The binder covers a largely helical surface on RidA, an enamine deaminase of the YjgF/YER057c/UK114 family from Paraburkholderia. Hydrophobic side chains lie among charged ones on these helices, and a mostly polar loop borders the site. The binder is a nanobody (VHH) of 117 residues. All structures and binding outcomes described here are computed, and none has been checked by experiment.

Target sequence: MAHTTVDVGISRHIFKYSDALIIEPNQRWYITSGTPGMDKNGNLPDGIEAQARLAWGNILEGLEKAGMGPQNIVKVVSTLINKDDIQTYGRVRAEILGDVRPAFMLSVVNQMVNPRMLVEVEVFAAGK

Starting nanobody: QVQLQESGGGLVQPGGSLRLSCAASGSDSDIFNAGWYRQAPGKQREPVAISLARRFTNYAEPVKGRFTISRDNAQNKVYLQMNSLKPEDTAVYYCWLIKYTEAVLSWGQGTQVTVSS

Backbone model:
């Protein structure tokens, strides 16, 4: 296992994630840019569910190309623009991550670089 | 526009099997993300299985080891093989998908699965 979870007693009150992780030395690191729910033609679908599924699809495609999978994810940074989308986004993310418990950060901001982006996701992954 | 048609539902005895099919039309693009949801009477719609990107699949806990999602891009279809069916699997099953070059989350109309003695 490339990492060890550390329980601080906080995450269990919020969502299904780890408070912190310790990463073993000598790992390959895979780090994404902010990844929107955008298709290969640059289009953004309507609604948080469609954008969230597309963003995570883009992330998983990149992980596959790196020879990694969701089990390698150690940190997820999620940025939304609508607080009412937090619950729906969280459910979509949970479907994808299953039992994987990375460290999470989620924030709601006024706008992203494209005003039609409802979500962007940044992933850090580690493994051999 | 992508249009989805589910098929393969029906009445089956406990322990039996069904194979659900979801046929996509209206786009030449490959399936990028797909999945199945189900809704039992009086309950909220819940996820069953997902297939994302080329290889990633995941399953809801009650169906792990019994259900298998797969896809066939050449035929533009998504499948759900359901084995060892139980009465609690009784629900309307809906497929959804997103194509590589389509910015639309598409849903089917649903197909009824009834598992009873």
């Amino acid at each position: 296992m490339a990492h060890t979870t550390v329980d601080v007693g906080i995450s269990r009150h919020i969502f299904k994630y780890s408070d912190a992780l310790i990463i073993e030395p000598n790992q390959r690191w895979y780090i994404t840019s902010g990844t929107p729910g955008m298709d290969k033609n640059g289009n953004l679908p309507d609604g948080i569910e469609a954008q969230a599924r597309l963003a995570w699809g883009n992330i998983l495609e990149g992980l596959e190309k790196a020879g990694m999978g969701p089990q390698n994810i150690v940190k997820v940074v999620s940025t939304l623009i609508n607080k009412d989308d937090i619950q729906t986004y969280g459910r979509v993310r949970a479907e994808i991550l299953g039992d994987v418990r990375p460290a999470f950060m989620l924030s709601v901001v006024n706008q992203m670089v494209n005003p039609r982006m409802l979500v962007e996701v940044e992933v850090f992954a580690a493994g051999k | 526009q992508v249009q989805l048609q589910e098929s393969g539902g029906g009445l089956v005895q406990p322990g039996g099997s069904l194979r659900l099919s979801c046929a996509a039309s209206g786009s030449d693009s490959d399936i990028f993300n797909a999945g199945w949801y189900r809704q039992a009477p009086g309950k909220q719609r819940e996820p069953v299985a997902i297939s994302l990107a080329r290889r990633f699949t995941n399953y809801a806990e009650p169906v792990k080891g019994r259900f298998t999602i797969s896809r066939d891009n050449a035929q533009n279809k998504v499948y759900l093989q359901m084995n060892s069916l139980k009465p609690e699997d009784t629900a309307v099953y809906y497929c959804w998908l997103i194509k590589y070059t389509e910015a639309v989350l598409s849903w089917g109309q649903g197909t009824q699965v009834t598992v009873s003695s």

Residues are numbered sequentially along each chain, without an antibody numbering scheme. In the starting model, the nanobody's first binding loop, CDR1, lies against the target helix bearing Arg53, Leu54 and Glu61. CDR2 covers target Trp56, Leu60 and Ile96 and offers backbone hydrogen bonds to target Glu64. CDR3 reaches from the start of that helix to the target loop spanning Asp39 to Pro45, while binder Tyr37, in the framework, hydrogen bonds to target Arg53 and Glu95.

Each mutant is made from, and compared with, the working design, meaning the best sequence up to that point.

## Mutant 1: Phe32Arg and Ala53Lys

Phe32Arg in CDR1 and Ala53Lys in CDR2 together rank far worse than the starting design. Binder Phe32 originally rests against target Leu54, Gly57, Asn58 and Glu61, and binder Ala53 against target Leu60 and Glu61. The mutant cannot be placed reliably on the target, so its contacts are unknown. Despite the nearby target glutamates, long cationic side chains may be poor substitutes for residues that fit closely against a helix, although the two edits cannot be judged separately. Neither is kept.

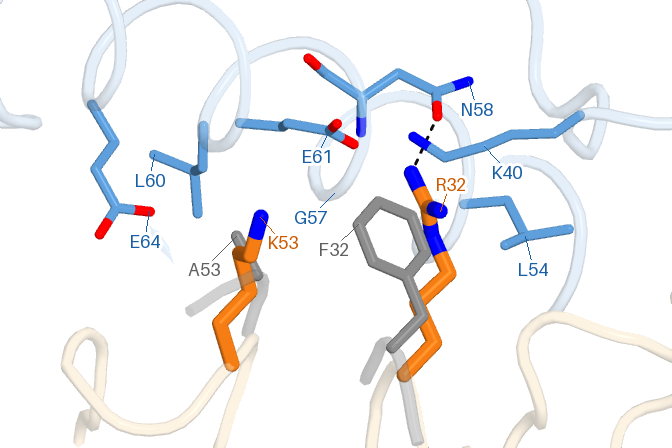
Phe32Arg and Ala53Lys near target Leu54, Gly57, Leu60 and Glu61, with old side chains in gray, new ones in orange and target residues in blue. Throughout, dashed lines are the polar contacts of just the one model drawn; a bond that most other predictions lack is treated as absent in the text.

## Mutant 2: Tyr100Asn and Thr101Arg

With Tyr100Asn and Thr101Arg in CDR3, the modelled interaction gets stronger. Binder Asn100 preserves the tyrosine's packing and main-chain hydrogen bond with target Lys40. Binder Arg101 retains the threonine's packing and backbone hydrogen bond with target Asn41, adds a side-chain hydrogen bond to it, and also leans on target Lys40. Next door, the backbone of binder Glu102 gains a hydrogen bond to target Asp39. The pair appears to suit this polar loop, though neither edit can take the credit alone. Both enter the working design.

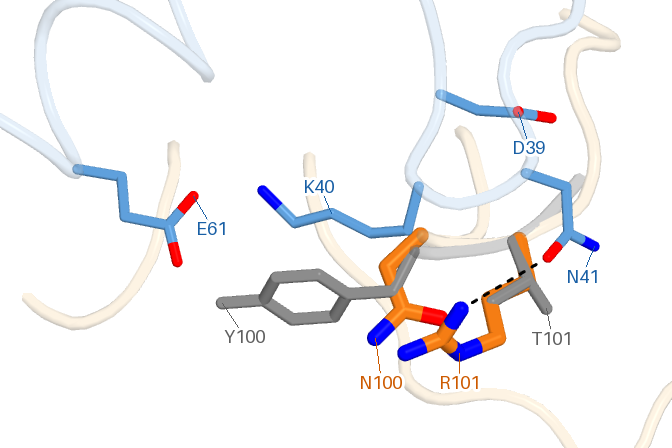
Tyr100Asn and Thr101Arg beside target Asp39, Lys40 and Asn41.

## Mutant 3: Leu52Met

Leu52Met in CDR2 raises predicted affinity. The leucine contacts target Trp56, Leu60 and Ile96, and methionine keeps these partners while also reaching target Arg53. Its longer, unbranched side chain probably follows this hydrophobic patch more closely, without introducing a charge. Met52 is carried forward alongside Asn100 and Arg101.

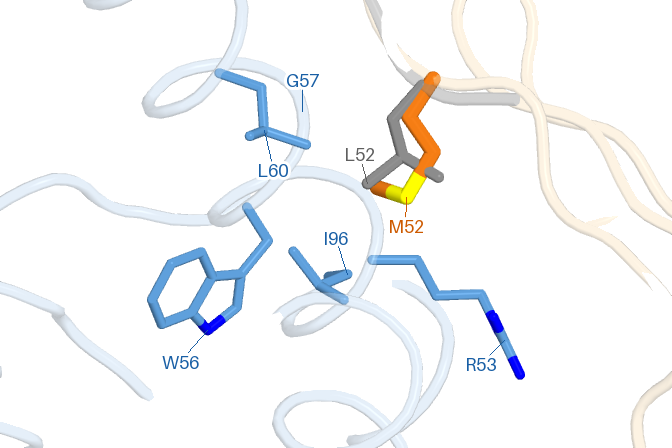
Leu52Met among target Arg53, Trp56, Leu60 and Ile96.

## Mutant 4: Trp96Phe

Trp96Phe, at the base of CDR3, is predicted to destabilize the complex. Both rings lie against target Arg53, but in the mutant the backbone of binder Arg54 loses its hydrogen bond to target Glu64. Tryptophan offers arginine a broader, more electron-rich face than phenylalanine does, which may explain why a similar contact is worth less. The working design keeps Trp96.

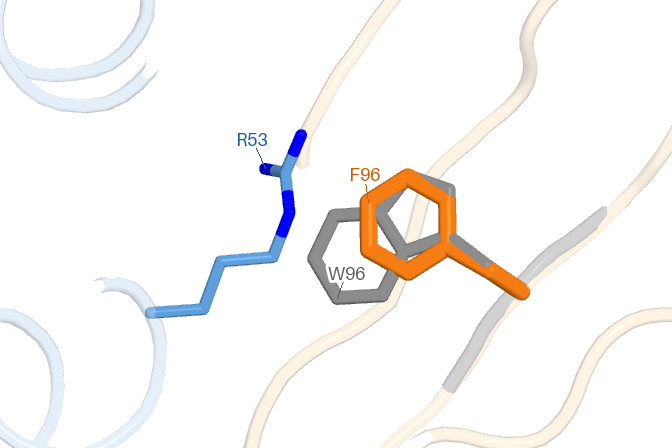
Trp96Phe next to target Arg53.

## Mutant 5: Phe32Ala and Leu105Phe

When Phe32Ala in CDR1 is combined with Leu105Phe in CDR3, predicted affinity falls sharply. Binder Ala32 makes no lasting contact with the helix that the phenylalanine covered. Binder Phe105 keeps the leucine's contacts with target Glu49 and Ala50 and extends to target Arg53. Elsewhere, binder Asn33 loses its hydrogen bond to the backbone of target Arg53, and binder Tyr37 no longer packs against target Glu95. Removing the CDR1 ring is a plausible cause, but the added bulk in CDR3 could also shift the interface. Both edits are dropped.

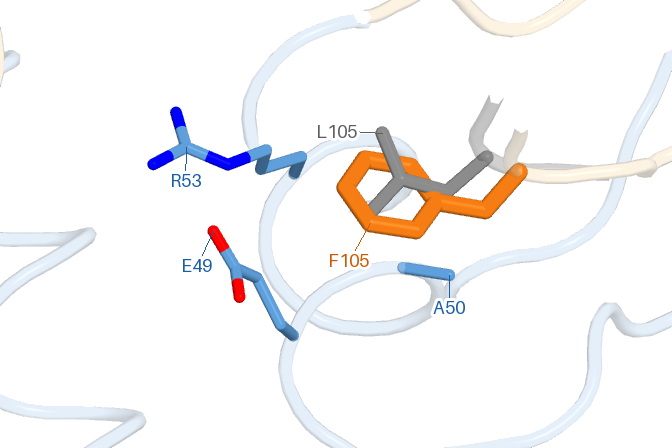
Leu105Phe with target Glu49, Ala50 and Arg53.

## Mutant 6: Arg54Tyr

Arg54Tyr in CDR2 leaves predicted affinity about the same. Binder Arg54 bonds to target Glu64 through its backbone, whereas the tyrosine only grazes target Lys40 and Glu61. Binder Arg55 and Phe56 also lose their backbone hydrogen bonds to target Glu64, but Arg55 now forms a salt bridge with it. One way of engaging this carboxylate seems to compensate for the other. The edit is not adopted.

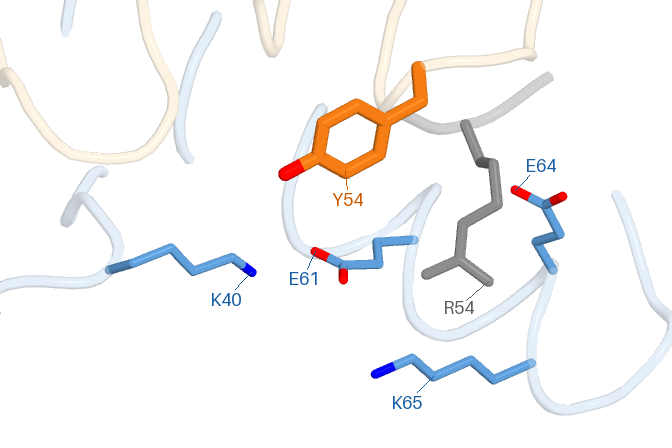
Arg54Tyr near target Lys40, Glu61, Glu64 and Lys65.

## Mutant 7: Val104Ala

The CDR3 edit Val104Ala ranks about level with the working design. Valine and alanine both make only glancing contact with target Pro45, so the valine's methyl groups probably contribute little to the interface. Val104 stays in the binder.

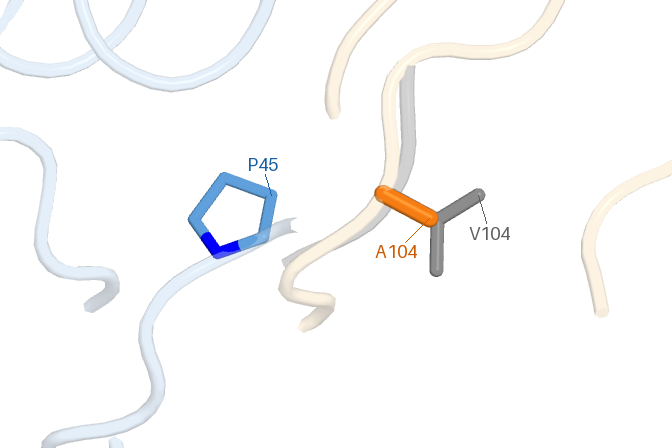
Val104Ala beside target Pro45.

## Mutant 8: Leu105Asn

Leu105Asn makes the modelled interaction much weaker. The leucine sits against target Glu49 and Ala50, while asparagine instead contacts target Asp46 and hydrogen bonds to its backbone. Binder Tyr37 gains a hydrogen bond to target Glu49 and packing against Arg53, but gives up its packing against target Glu95. The new polar contacts apparently do not repay the loss of nonpolar contact on the helix, perhaps because they replace bonds that these groups could already make with water. The edit is discarded.

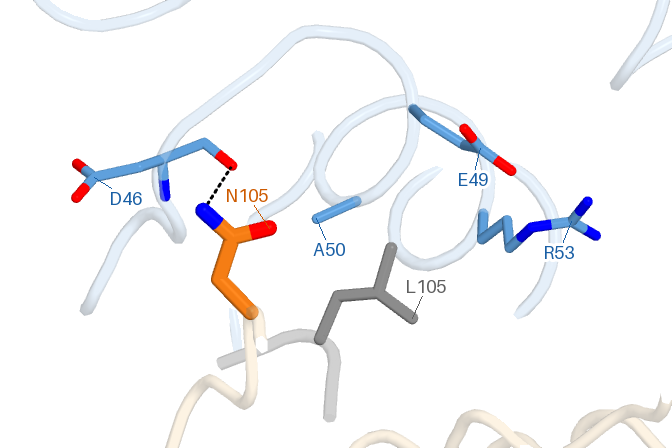
Leu105Asn with target Asp46, Glu49, Ala50 and Arg53.

## Mutant 9: Arg55Ile and Leu105Gly

Arg55Ile in CDR2 and Leu105Gly in CDR3 are together predicted to destabilize the complex severely. In the working design, binder Arg55 bonds to target Glu64 through its backbone and binder Leu105 covers target Glu49 and Ala50. No dependable binding arrangement emerges for the mutant. Glycine removes the leucine side chain altogether, a likely cost given mutant 8, and the branched isoleucine might also disturb the CDR2 backbone. The working design is unchanged.

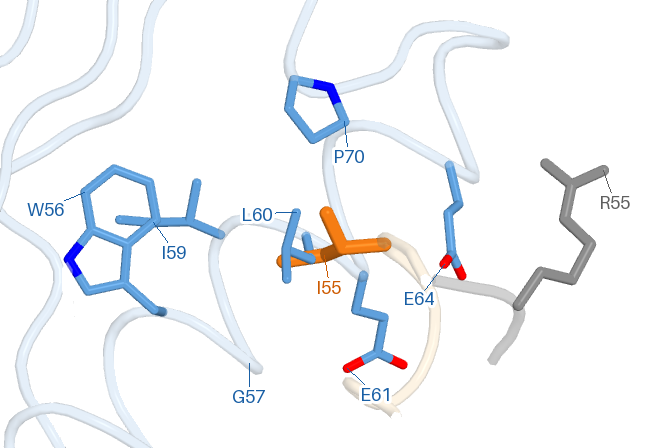
Arg55Ile, laid onto the earlier design's pose, near target Leu60, Glu61, Glu64 and Pro70.

## Mutant 10: Asn33Arg and Met52Leu

Pairing Asn33Arg in CDR1 with the reversion Met52Leu gives a mutant that ranks far worse. Before the edits, binder Asn33 hydrogen bonds to the backbone of target Arg53, and binder Met52 touches target Arg53, Trp56, Leu60 and Ile96. The mutant's position on the target is too uncertain to assign contacts. Because leucine is compatible with the starting interface, suspicion falls mainly on the arginine, which brings bulk and a like charge close to target Arg53. The reversion presumably costs something too, and neither edit is retained.

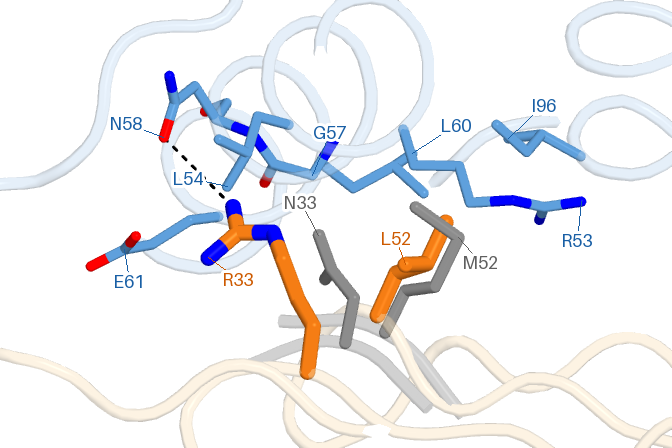
Asn33Arg and Met52Leu near target Arg53, Leu54, Leu60 and Ile96.

## Mutant 11: Ala53Leu and Asn58Gly

With Ala53Leu and Asn58Gly in CDR2, predicted affinity falls steeply. Binder Ala53 normally fits against target Leu60 and Glu61, and binder Asn58 hydrogen bonds to the backbone of target Glu95. The mutant has no well-defined bound position. Leucine may crowd the helix, while glycine removes the bonding amide and loosens the chain, and either could be responsible. Both edits are set aside.

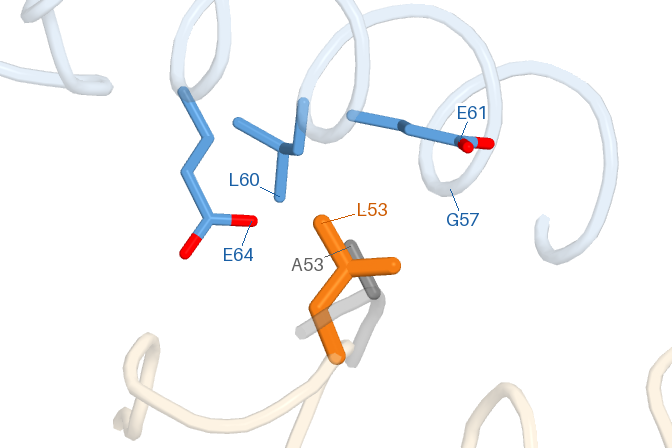
Ala53Leu facing target Gly57, Leu60, Glu61 and Glu64.

## Mutant 12: Phe32Glu and Arg55Gly

Phe32Glu with Arg55Gly greatly weakens the modelled interaction. The edits affect the CDR1 ring lying over target Leu54 and Gly57 and a CDR2 residue whose backbone bonds to target Glu64. The resulting complex is too uncertain for new contacts to be read. Glutamate would both forfeit the ring's packing and put a negative charge near target Glu61, though extra flexibility from the glycine may contribute. The pair is not carried forward.

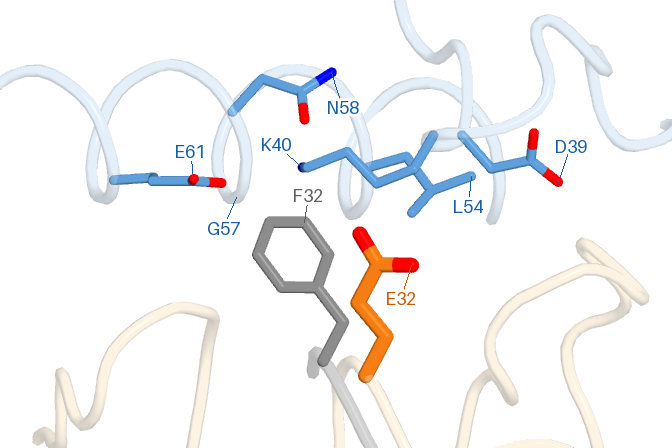
Phe32Glu near target Lys40, Leu54, Gly57, Asn58 and Glu61.

## Mutant 13: Asp28Asn and Arg101Asn

Asp28Asn in CDR1 and Arg101Asn in CDR3 have little net effect on the predicted stability of the complex. Binder position 28 has no persistent target contact in either form. Binder Asn101 keeps the backbone hydrogen bond to target Asn41 but lacks the arginine's side-chain bond to it and its packing against target Lys40. Binder Asn100 also loses its packing and main-chain bond with that lysine. These losses do not explain the level outcome, and they caution against crediting arginine alone for mutant 2. The working design retains Asp28 and Arg101.

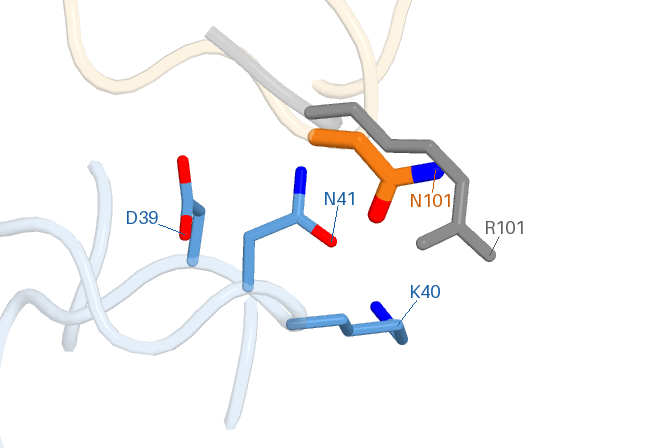
Arg101Asn beside target Asp39, Lys40 and Asn41.

## Mutant 14: Asn33Tyr

Asn33Tyr ranks far worse than the working design. The asparagine's hydrogen bond to the backbone of target Arg53 gives way to packing against that residue and a bond to its side chain. Packing is meanwhile lost between binder Phe32 and target Glu61, binder Met52 and target Trp56, and binder Arg101 and target Lys40. The larger residue may prop the surfaces apart, which would also fit the result with arginine here. The edit is rejected.

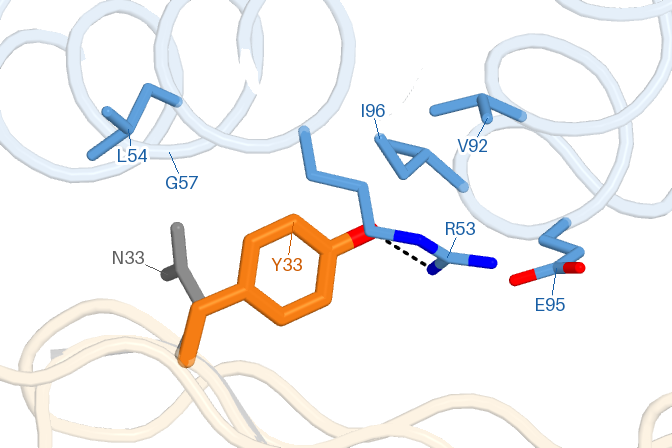
Asn33Tyr among target Arg53, Leu54, Glu95 and Ile96.

## Mutant 15: Val104Pro

Val104Pro causes a large drop in predicted affinity. Proline, like valine, only brushes target Pro45, and the changes appear elsewhere. Binder Phe32 loses contact with target Asn58, binder Tyr37 stops packing against target Glu95, and binder Asn100 loses its main-chain bond to target Lys40. Since alanine is tolerated here, the likely problem is proline's constrained backbone, which could reshape CDR3 and alter how the nanobody sits. Valine is retained.

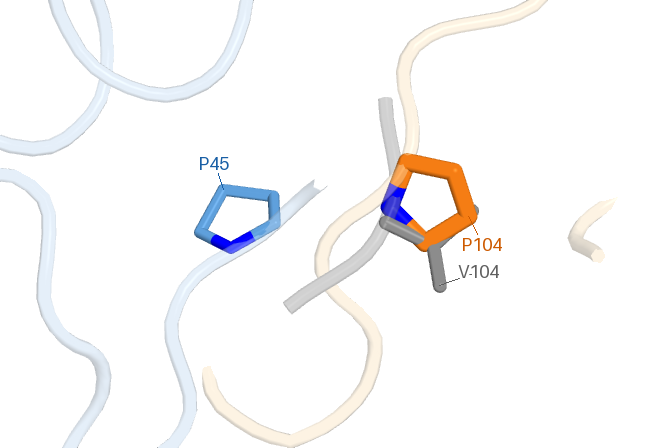
Val104Pro next to target Pro45.

## Mutant 16: Leu105Ile

With Leu105Ile, the modelled interaction gets weaker. Isoleucine still meets target Glu49 and Ala50, but binder Tyr37 loses its packing against target Glu95. The isomers share size and nonpolar character, so the difference suggests that shape matters, with branching next to the backbone fitting less well. Leu105 remains in the working design.

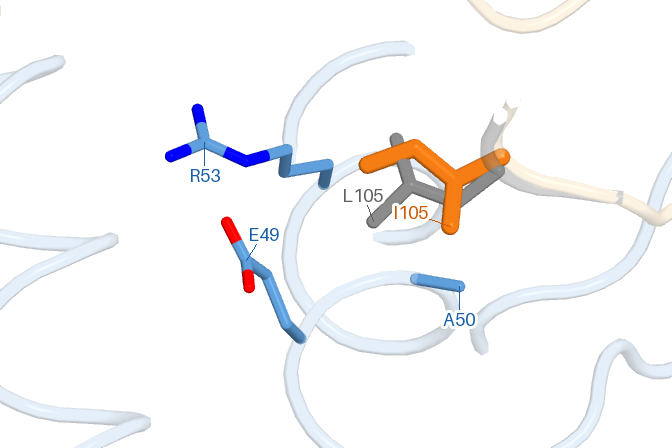
Leu105Ile near target Glu49, Ala50 and Arg53.

## Mutant 17: Trp96Asp

Trp96Asp is predicted to destabilize the complex greatly. The tryptophan rests against target Arg53, and although aspartate could in principle form a salt bridge there, the mutant finds no reliable placement. Taken with the smaller penalty for phenylalanine, this suggests that the position needs a broad aromatic surface more than an opposite charge. The binder keeps Trp96.

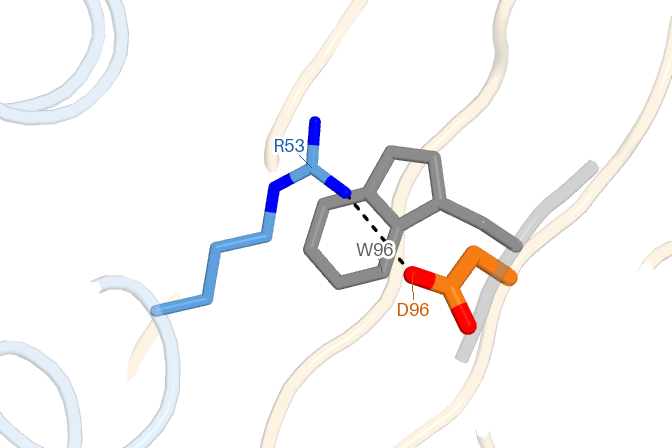
Trp96Asp beside target Arg53.

## Mutant 18: Phe32Tyr and Arg54Tyr

Phe32Tyr combined with Arg54Tyr leaves the modelled interaction about as strong as before. Binder Tyr32 preserves the ring's packing against target Leu54, Gly57 and Glu61 and reaches target Lys40. It also hydrogen bonds to the backbones of target Gly57 and Asn58 and the side chains of target Asn58 and Glu61. Binder Tyr54 rests on target Glu61 in place of the arginine's backbone bond to target Glu64. As Arg54Tyr alone is neutral, the added hydroxyl at binder position 32 seems tolerated without benefit, perhaps because its bonds only offset the cost of shedding water. Neither edit is adopted.

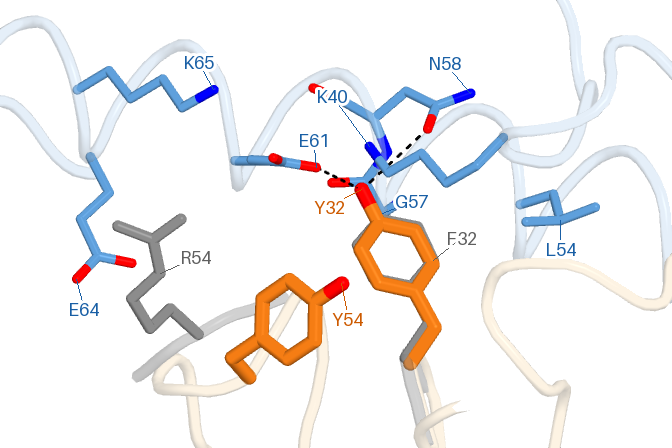
Phe32Tyr and Arg54Tyr with target Lys40, Leu54, Gly57, Asn58, Glu61 and Glu64.

## The resulting design and the target's preferences

The best design overall is mutant 3, which carries Leu52Met, Tyr100Asn and Thr101Arg. It ranks far better than the starting nanobody, and its interface is predicted with confidence.

Final nanobody: QVQLQESGGGLVQPGGSLRLSCAASGSDSDIFNAGWYRQAPGKQREPVAISMARRFTNYAEPVKGRFTISRDNAQNKVYLQMNSLKPEDTAVYYCWLIKNREAVLSWGQGTQVTVSS

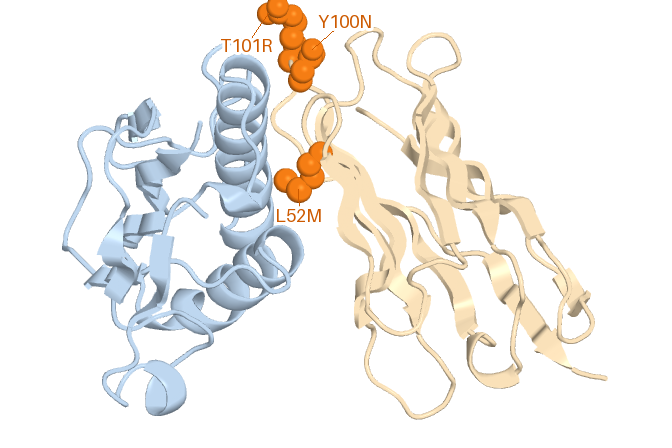
The whole final complex, with the target in pale blue, the binder in pale orange and the side chains that differ from the start as orange spheres.

The predictions favor close, mostly nonpolar packing against the target's helices. The clearest preferences, each supported by an isolated edit, are for binder Met52 on the patch around target Trp56 and Leu60, binder Trp96 against target Arg53, binder Leu105 over target Glu49 and Ala50, and a compact binder Asn33 bonded to the backbone of target Arg53. Paired edits suggest, less firmly, an aromatic ring at binder position 32 and a small side chain at position 53.

At the edges of the site, the predictions favor polar contacts and allow more variety. Binder Asn100 and Arg101 together suit the target loop around Lys40 and Asn41, although the arginine appears replaceable. CDR2 can engage target Glu64 through its backbone or a salt bridge, and binder position 104 accepts alanine as readily as valine.

The changes to avoid in the binder are bulk at position 33, proline at 104, a smaller or acidic residue at 96, a polar or differently branched one at 105, and probably charge at 32. In these models, a new hydrogen bond or a seemingly complementary charge does not make up for disturbed packing on the helices.